# Designing a minibinder against a metal ABC transporter ATP-binding protein

The target was a metal ABC transporter ATP-binding protein from Actinomycetota.

Target sequence: MSQETVATVAAEPWTPTSTGPSLSLTPSDLGLDVGATTPAIALGDVAVGYGRTTVLSGLSLTVDRGELVGIVGPSGSGKSTLLRLLTAGADRHRGRVEVLGGRVHRRPPPRVGYVPQLDNVDRTFPLSVLQVVLLGDTAGSARLPWFSRAERDRAHDLLDRLGLDGLHGRRLSALSGGQQQRAFVARALFRRSELLLLDEPTSGVDPTTRRDVLGVLAELHRTGLTVVLTTHDLNAVAAHLPRVVCLNGRITADGHPNSVLTPEVLAATYGGEMRVFTERGRVVVVDAPPPGLAPSVLRDDEVAS

Starting binder: MSYKEAKRYLELRRNKFLQIILKDVVRNVYADEFDKMSKKERKKKFKEYLEKYLKKVLKQFYPL

Structure prediction before any mutation:
Amino acid sequence: MSQETVATVAAEPWTPTSTGPSLSLTPSDLGLDVGATTPAIALGDVAVGYGRTTVLSGLSLTVDRGELVGIVGPSGSGKSTLLRLLTAGADRHRGRVEVLGGRVHRRPPPRVGYVPQLDNVDRTFPLSVLQVVLLGDTAGSARLPWFSRAERDRAHDLLDRLGLDGLHGRRLSALSGGQQQRAFVARALFRRSELLLLDEPTSGVDPTTRRDVLGVLAELHRTGLTVVLTTHDLNAVAAHLPRVVCLNGRITADGHPNSVLTPEVLAATYGGEMRVFTERGRVVVVDAPPPGLAPSVLRDDEVAS
Amino acid sequence: MSYKEAKRYLELRRNKFLQIILKDVVRNVYADEFDKMSKKERKKKFKEYLEKYLKKVLKQFYPL
Repeated sequence: MSQETVATVAAEPWTPTSTGPSLSLTPSDLGLDVGATTPAIALGDVAVGYGRTTVLSGLSLTVDRGELVGIVGPSGSGKSTLLRLLTAGADRHRGRVEVLGGRVHRRPPPRVGYVPQLDNVDRTFPLSVLQVVLLGDTAGSARLPWFSRAERDRAHDLLDRLGLDGLHGRRLSALSGGQQQRAFVARALFRRSELLLLDEPTSGVDPTTRRDVLGVLAELHRTGLTVVLTTHDLNAVAAHLPRVVCLNGRITADGHPNSVLTPEVLAATYGGEMRVFTERGRVVVVDAPPPGLAPSVLRDDEVAS
Repeated sequence: MSYKEAKRYLELRRNKFLQIILKDVVRNVYADEFDKMSKKERKKKFKEYLEKYLKKVLKQFYPL
């Protein structure tokens, strides 16, 4: 007997509530082709593997331009393999893979930015914030360290708009985790990316930094950029993202979190029992207790009258 | 190469995020060349080009 009710699909996307400056970016600032009609990602019956091992199979997915999508799944589900596929880093694949209207083979698709999972950047990292951004541009990177005045001016402008004004000369390692994230986003934008791929952008960060990161991504999405991120945080996805793709070797579900994050889908994706509740039109996911152990509950409503 | 340069070179070589950035640069700058190579040749040349950029960083950003 399920007590869960799936909320409406029309739940509003993530918006900042009380944190961070508004990014002052326009589609023109990002170099977006506002007239483009091809999907940002189009996968048709894709399989990916190495040796005799298949990591992903039967993969069909369309991500339209301007979408904000979360990809969820357990360790070993193929999330990193999917990101490698989209950047031409997969060893072998079958099926149709198109990114921004072009087929993906061996060469990295242009106008795709990758933001890696960030750990603390240690003190031996030699580059300034400005230098990290400048290395996003292929033509400029071939000329390291001889970047043109125009290249440096554009990098400064992006940094200023991302709330890093005055920090361009600082070592990246001297920035906070949220500032380091913005620097890597600036690098991807300097490349003139139309699609951002982010690997666990909220992993291992405190709640304030998580909100700042999601705020930046929401603003970029609002500006028209296509954003795809991987995460293990089901409740952040349920609360903040308009679309989730559940992955475990194949796509097990794809849609609005309120429609997709059901006990059945979560069992198929994660293999464990999960409870799903609705709170003020949002889905909340909680692990089921181990057999023989009662759930921990707060008794405030028993005391309060 | 001096002792100081060798020490700094090893330090840069082990730096995770520098490697991420430089590998991305090499993949994109040399994409046309790599597209024409065998898998074995690409791996060899990728390492060579990566070392080229690592040495550029050493020269420019760690003064001797």

Every structure and outcome here comes from computational prediction, with nothing measured in the laboratory.

## E to R at position 11

We began with E to R at binder position 11, and predicted binding was reduced. Both side chains rested against target T124, so the contacts did not explain the loss. The starting binder remained the working design.

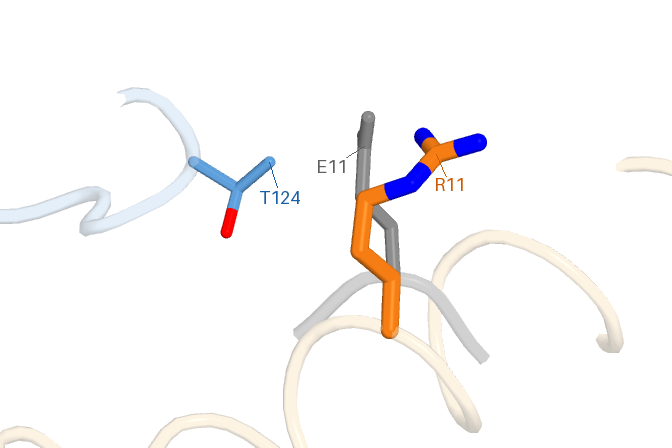
E to R at position 11 near T124, with the old side chain gray, the new one orange and target residues blue. Each close-up shows one of several predicted models, with close polar atoms joined by dashes; the text goes by what most predictions agree on, which may be fewer bonds.

## L to N at position 18, V to R at 25, N to Y at 28

Together, these changes were predicted to be severely damaging, and the binder could no longer be placed reliably. L18 had covered target F125, P126 and L127, while V25 met target L135 and S141. Putting polar groups on these largely greasy surfaces may have been costly, but so may the bulky tyrosine.

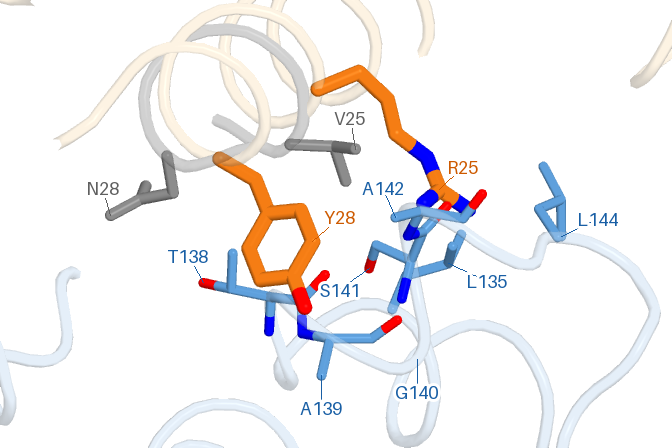
V to R at 25 and N to Y at 28, overlaid on the earlier pose near L135, T138 and S141.

## E to K at position 11, N to D at 28, D to L at 32

With this trio, the modelled interaction got much weaker, leaving no dependable pose. Leucine could not keep D32's salt bridge to target R107, and aspartate put a charge where N28 had touched target P108 and T138. No single change could be blamed.

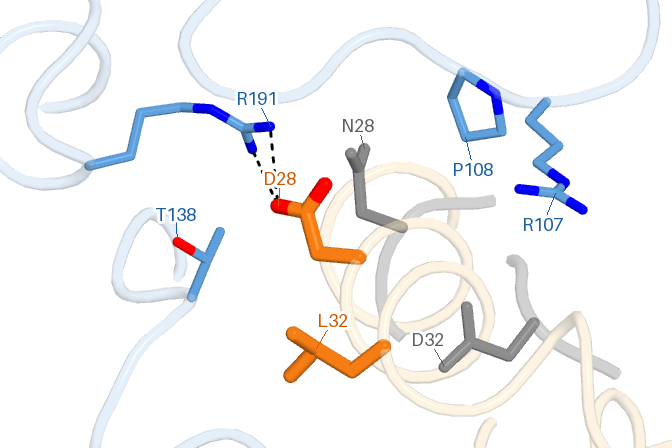
N to D at 28 and D to L at 32, with target R107, P108, T138 and R191.

## R to Q at position 42

Changing R to Q sharply reduced predicted binding. R42 had lain against target R106, so you might expect that separating two positive charges would help. Instead the pose became uncertain, for reasons the contacts did not reveal.

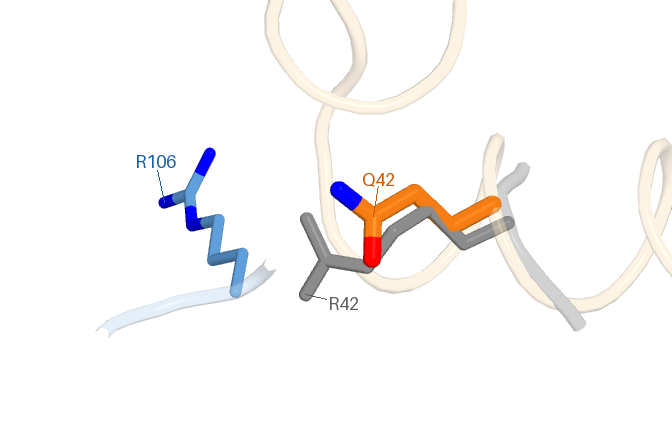
R to Q at position 42 beside target R106.

## N to L at position 15

Leucine here was predicted to be highly damaging, with no trustworthy placement of the binder. N15, in the loop between the first two helices, had hydrogen-bonded to target D122 and T124 and touched F125. Perhaps this turn needed asparagine's particular shape and polarity.

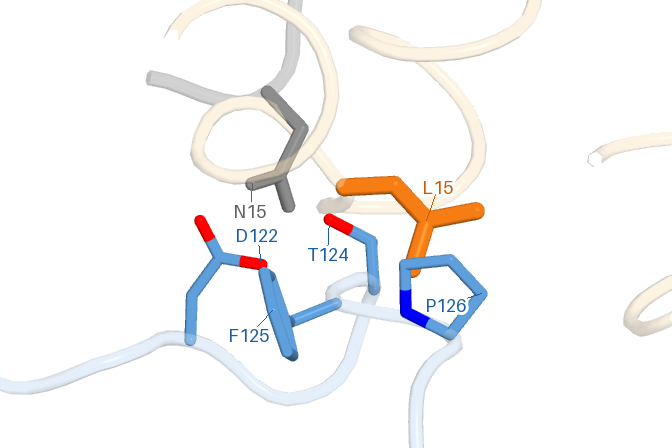
N to L at position 15, overlaid on the earlier pose near D122, T124, F125 and P126.

## F to P at position 17

Predicted binding was essentially unchanged by proline, and we kept phenylalanine. F17, early in the second helix, had nestled among target L118, D119, V121 and F125. P17 met target D137 and F147 in a different pose, so this said little about whether the original site accepted proline.

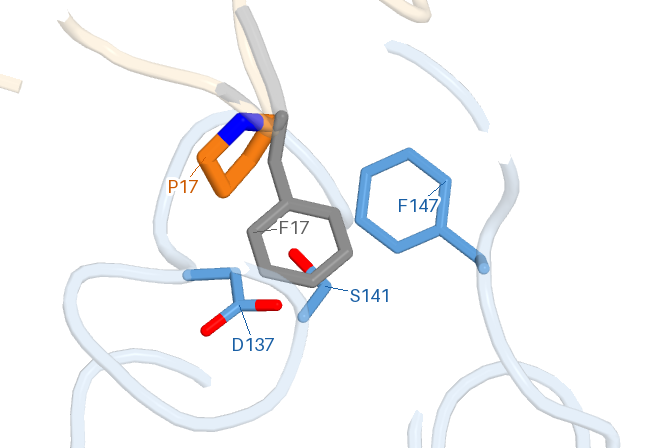
F to P at position 17 near D137, S141 and F147, with the old binder overlaid on the new pose.

## D to E at position 35

This change was predicted to be advantageous, and the variant became the working design. Glutamate kept the salt bridge to target R107 and also lay along that side chain, although binder N28 lost touch with target T138. The extra methylene plausibly allowed a closer fit against the arginine.

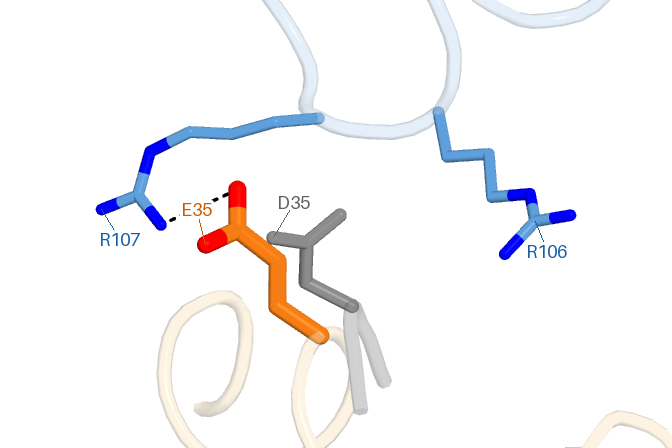
D to E at position 35 beside target R106 and R107.

## V to L at position 25

Leucine was predicted to be tolerated, without a gain, so valine stayed. The larger side chain kept target S141 but traded L135 for T138. Binder N28 regained target T138 while some other contacts slipped away, suggesting a roughly even exchange.

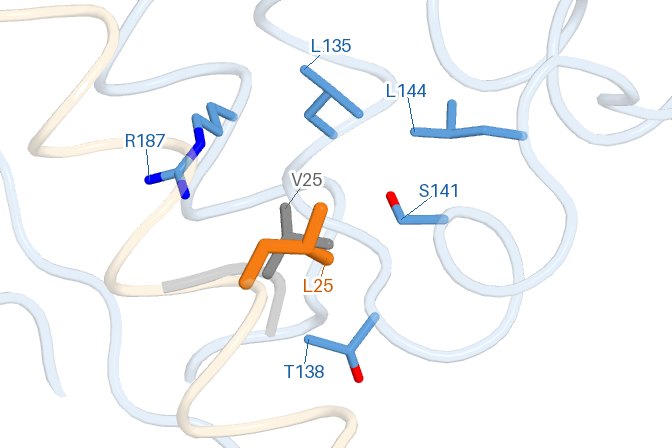
V to L at position 25 among target L135, T138 and S141.

## V to D at position 29

Aspartate made the modelled interaction weaker. V29 had sat against target T138, S141 and A142, an uncharged patch offering a carboxylate no counter-charge. The binder moved to another pose, where D29 paired with target R171, apparently without making up the loss.

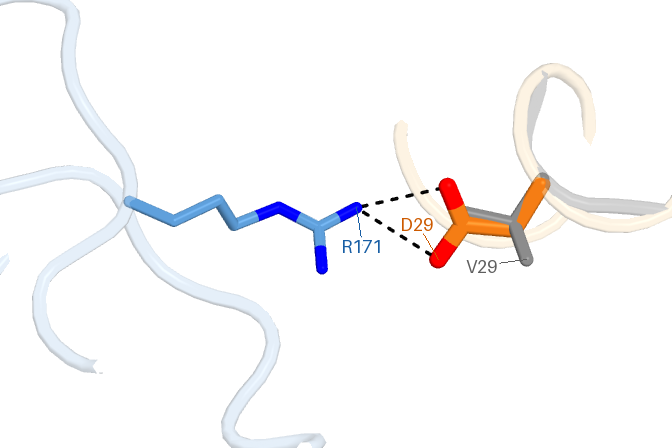
V to D at position 29 near R171, with the old binder overlaid on the new pose.

## N to S at position 15, L to M at 18, D to L at 32

Predicted binding fell steeply with these changes. S15 hydrogen-bonded to target D122 instead of T124 and left F125, M18 lost target P126, and L32 only grazed target R107, where there had been a salt bridge. Any of these losses could have contributed, and a new pairing of binder K39 with target D91 did not offset them.

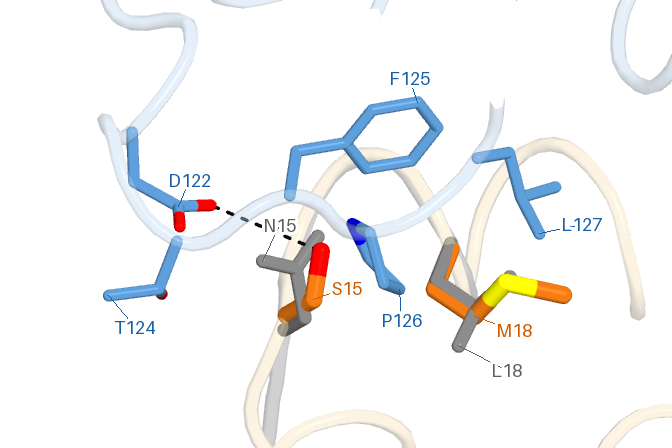
N to S at 15 and L to M at 18, beside target D122 and T124 through L127.

## A to I at position 31

Isoleucine was predicted to be very damaging, and no convincing pose emerged. A31 had tucked its methyl group against target R107. A larger, branched side chain may simply not have fitted there.

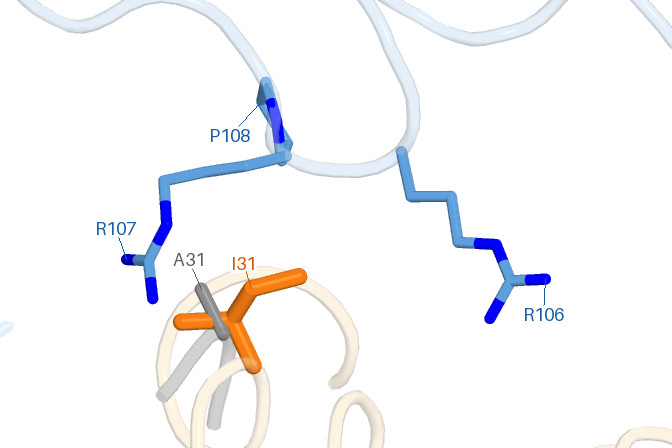
A to I at position 31 near target R106, R107 and P108.

## L to D at position 64

The modelled interaction got stronger with aspartate, and we carried it forward alongside E35. Neither residue at the binder's C-terminus touched the target consistently. Elsewhere, target T138 swapped binder V29 for N28, which hardly explained the gain, so the effect was presumably indirect.

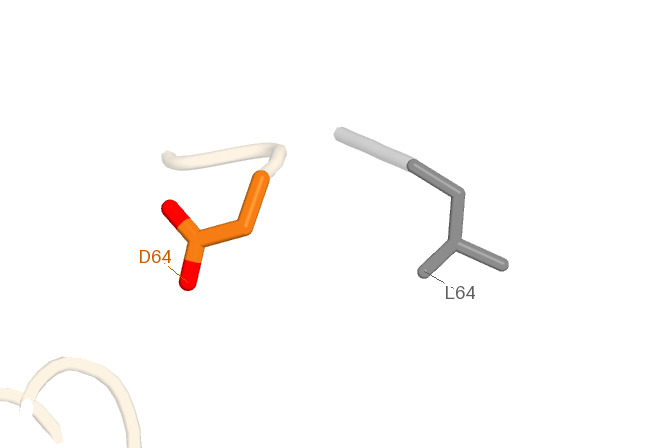
L to D at position 64, with the old binder overlaid on the new pose and no target residue close enough to draw.

## D to N at position 24

This change greatly reduced predicted binding. D24 had formed salt bridges with both target R187 and R191, whereas N24 merely brushed R187. Binder K16 also lost its salt bridge to target D119. Since asparagine is nearly the same size as aspartate, the negative charge was probably what mattered.

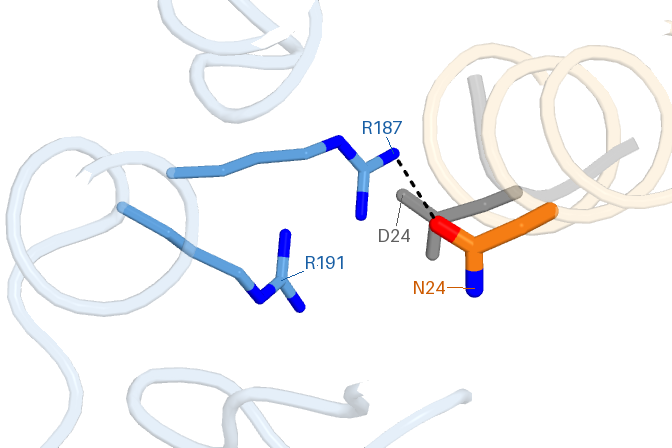
D to N at position 24 facing target R187 and R191.

## F to Y at position 17, R to P at 27, F to V at 61

This combination made the modelled interaction far weaker. Y17 actually gained contacts, including hydrogen bonds to the backbone of target Q117 and D119. But P27 lost arginine's hydrogen bonds to the backbone of target T87 and A88, and V61 no longer reached target L127 and Q131. Proline may also have strained the helix, though the effects could not be separated.

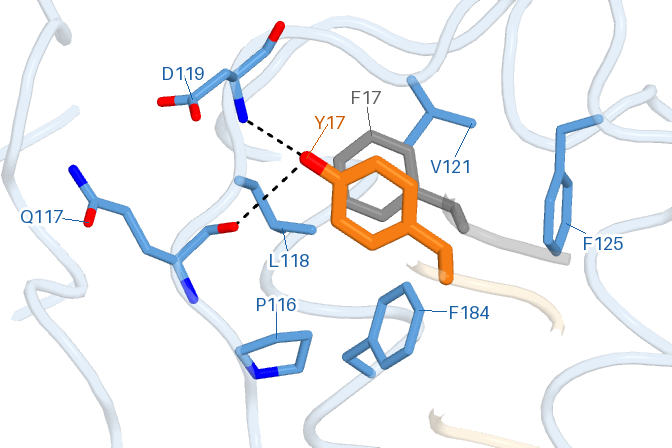
F to Y at position 17 among target Q117, L118, D119, F125 and F184.

## F to L at position 17, L to V at 18, V to T at 25

Predicted binding was improved, and all three changes entered the working design. L17 kept target L118 and F125 while exchanging V121 for F184, and V18 retained target F125, P126 and L127. T25, shaped like valine but carrying a hydroxyl, hydrogen-bonded to the backbone of target L135.

Meanwhile, binder L22 reached target L135, and binder N15 gave up its hydrogen bond to target T124. The smaller side chains may have let the helix settle differently, but the credit belonged to the set.

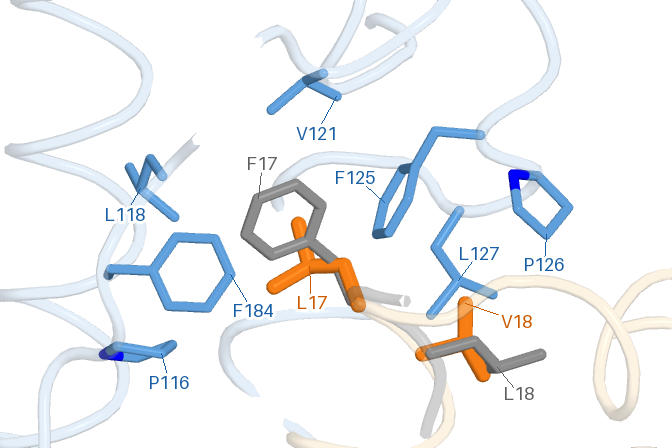
F to L at 17 and L to V at 18, against target L118, F125, P126, L127 and F184.

## N to W at position 15

Tryptophan was predicted to be strongly damaging. It touched target D122, T124 and P126 and even hydrogen-bonded to T124, but lost F125, while binder K56 lost a hydrogen bond to the backbone of target W146. As with leucine and serine, the loop may have missed asparagine's geometry, since a hydrogen bond alone was not enough.

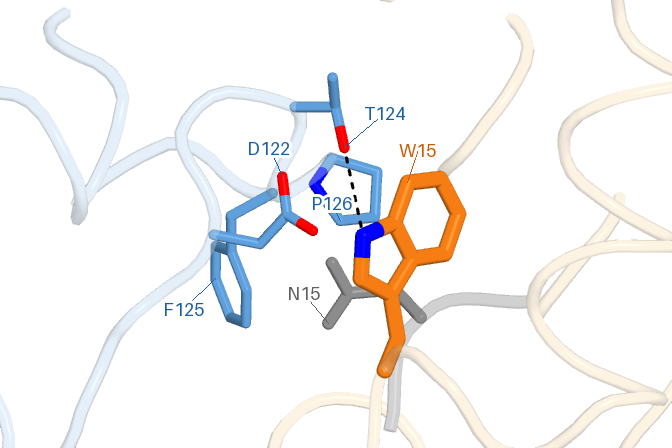
N to W at position 15 beside target D122, T124, F125 and P126.

## E to T at position 35

Threonine left predicted binding about unchanged, and glutamate stayed. T35 lost the salt bridge but still leaned on target R107. That suggested close contact, which the original aspartate lacked, counted for more here than charge.

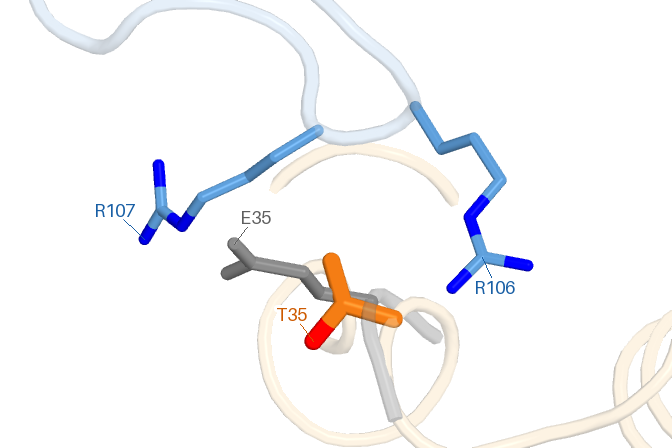
E to T at position 35 beside target R106 and R107.

## What this target wants from a binder

The best design carried L17, V18, T25, E35 and D64. Its predicted binding was greatly improved over the start, with a confidently modelled interface.

Final binder: MSYKEAKRYLELRRNKLVQIILKDTVRNVYADEFEKMSKKERKKKFKEYLEKYLKKVLKQFYPD

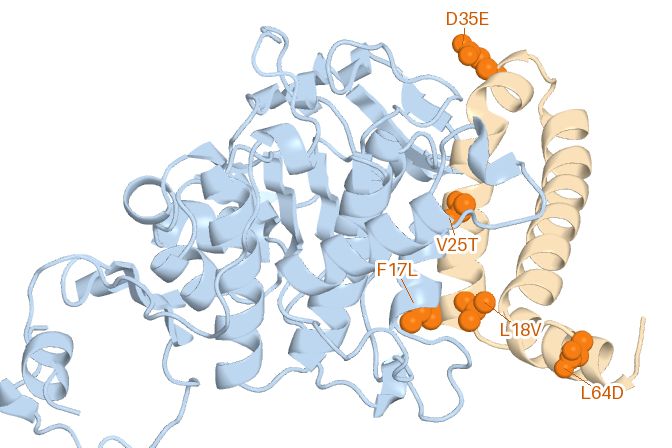
The final complex, with the target pale blue, the binder pale orange and the changed side chains as orange spheres.

The predictions favor a second helix with hydrophobic side chains at 17, 18, 21 and 22, covering target L118, F125, L127, L135 and F184. From the third helix, binder F61 added to this patch, while K56 and Q60 held the target loop around W146 and F147.

Around that core, they favor an acid at 24 for target R187 and R191, a small residue at 31, and a side chain at 35 that lies against target R107. Asparagine at 15, arginine at 42 and aspartate at 64 were also preferred, for less certain reasons. Binder R27, bonding to the target backbone, and D32, pairing with target R107, look worth keeping, though they were only changed in combinations.

The predictions argue against neutralizing position 24, enlarging 31, replacing N15, or placing arginine at 11 or aspartate at 29.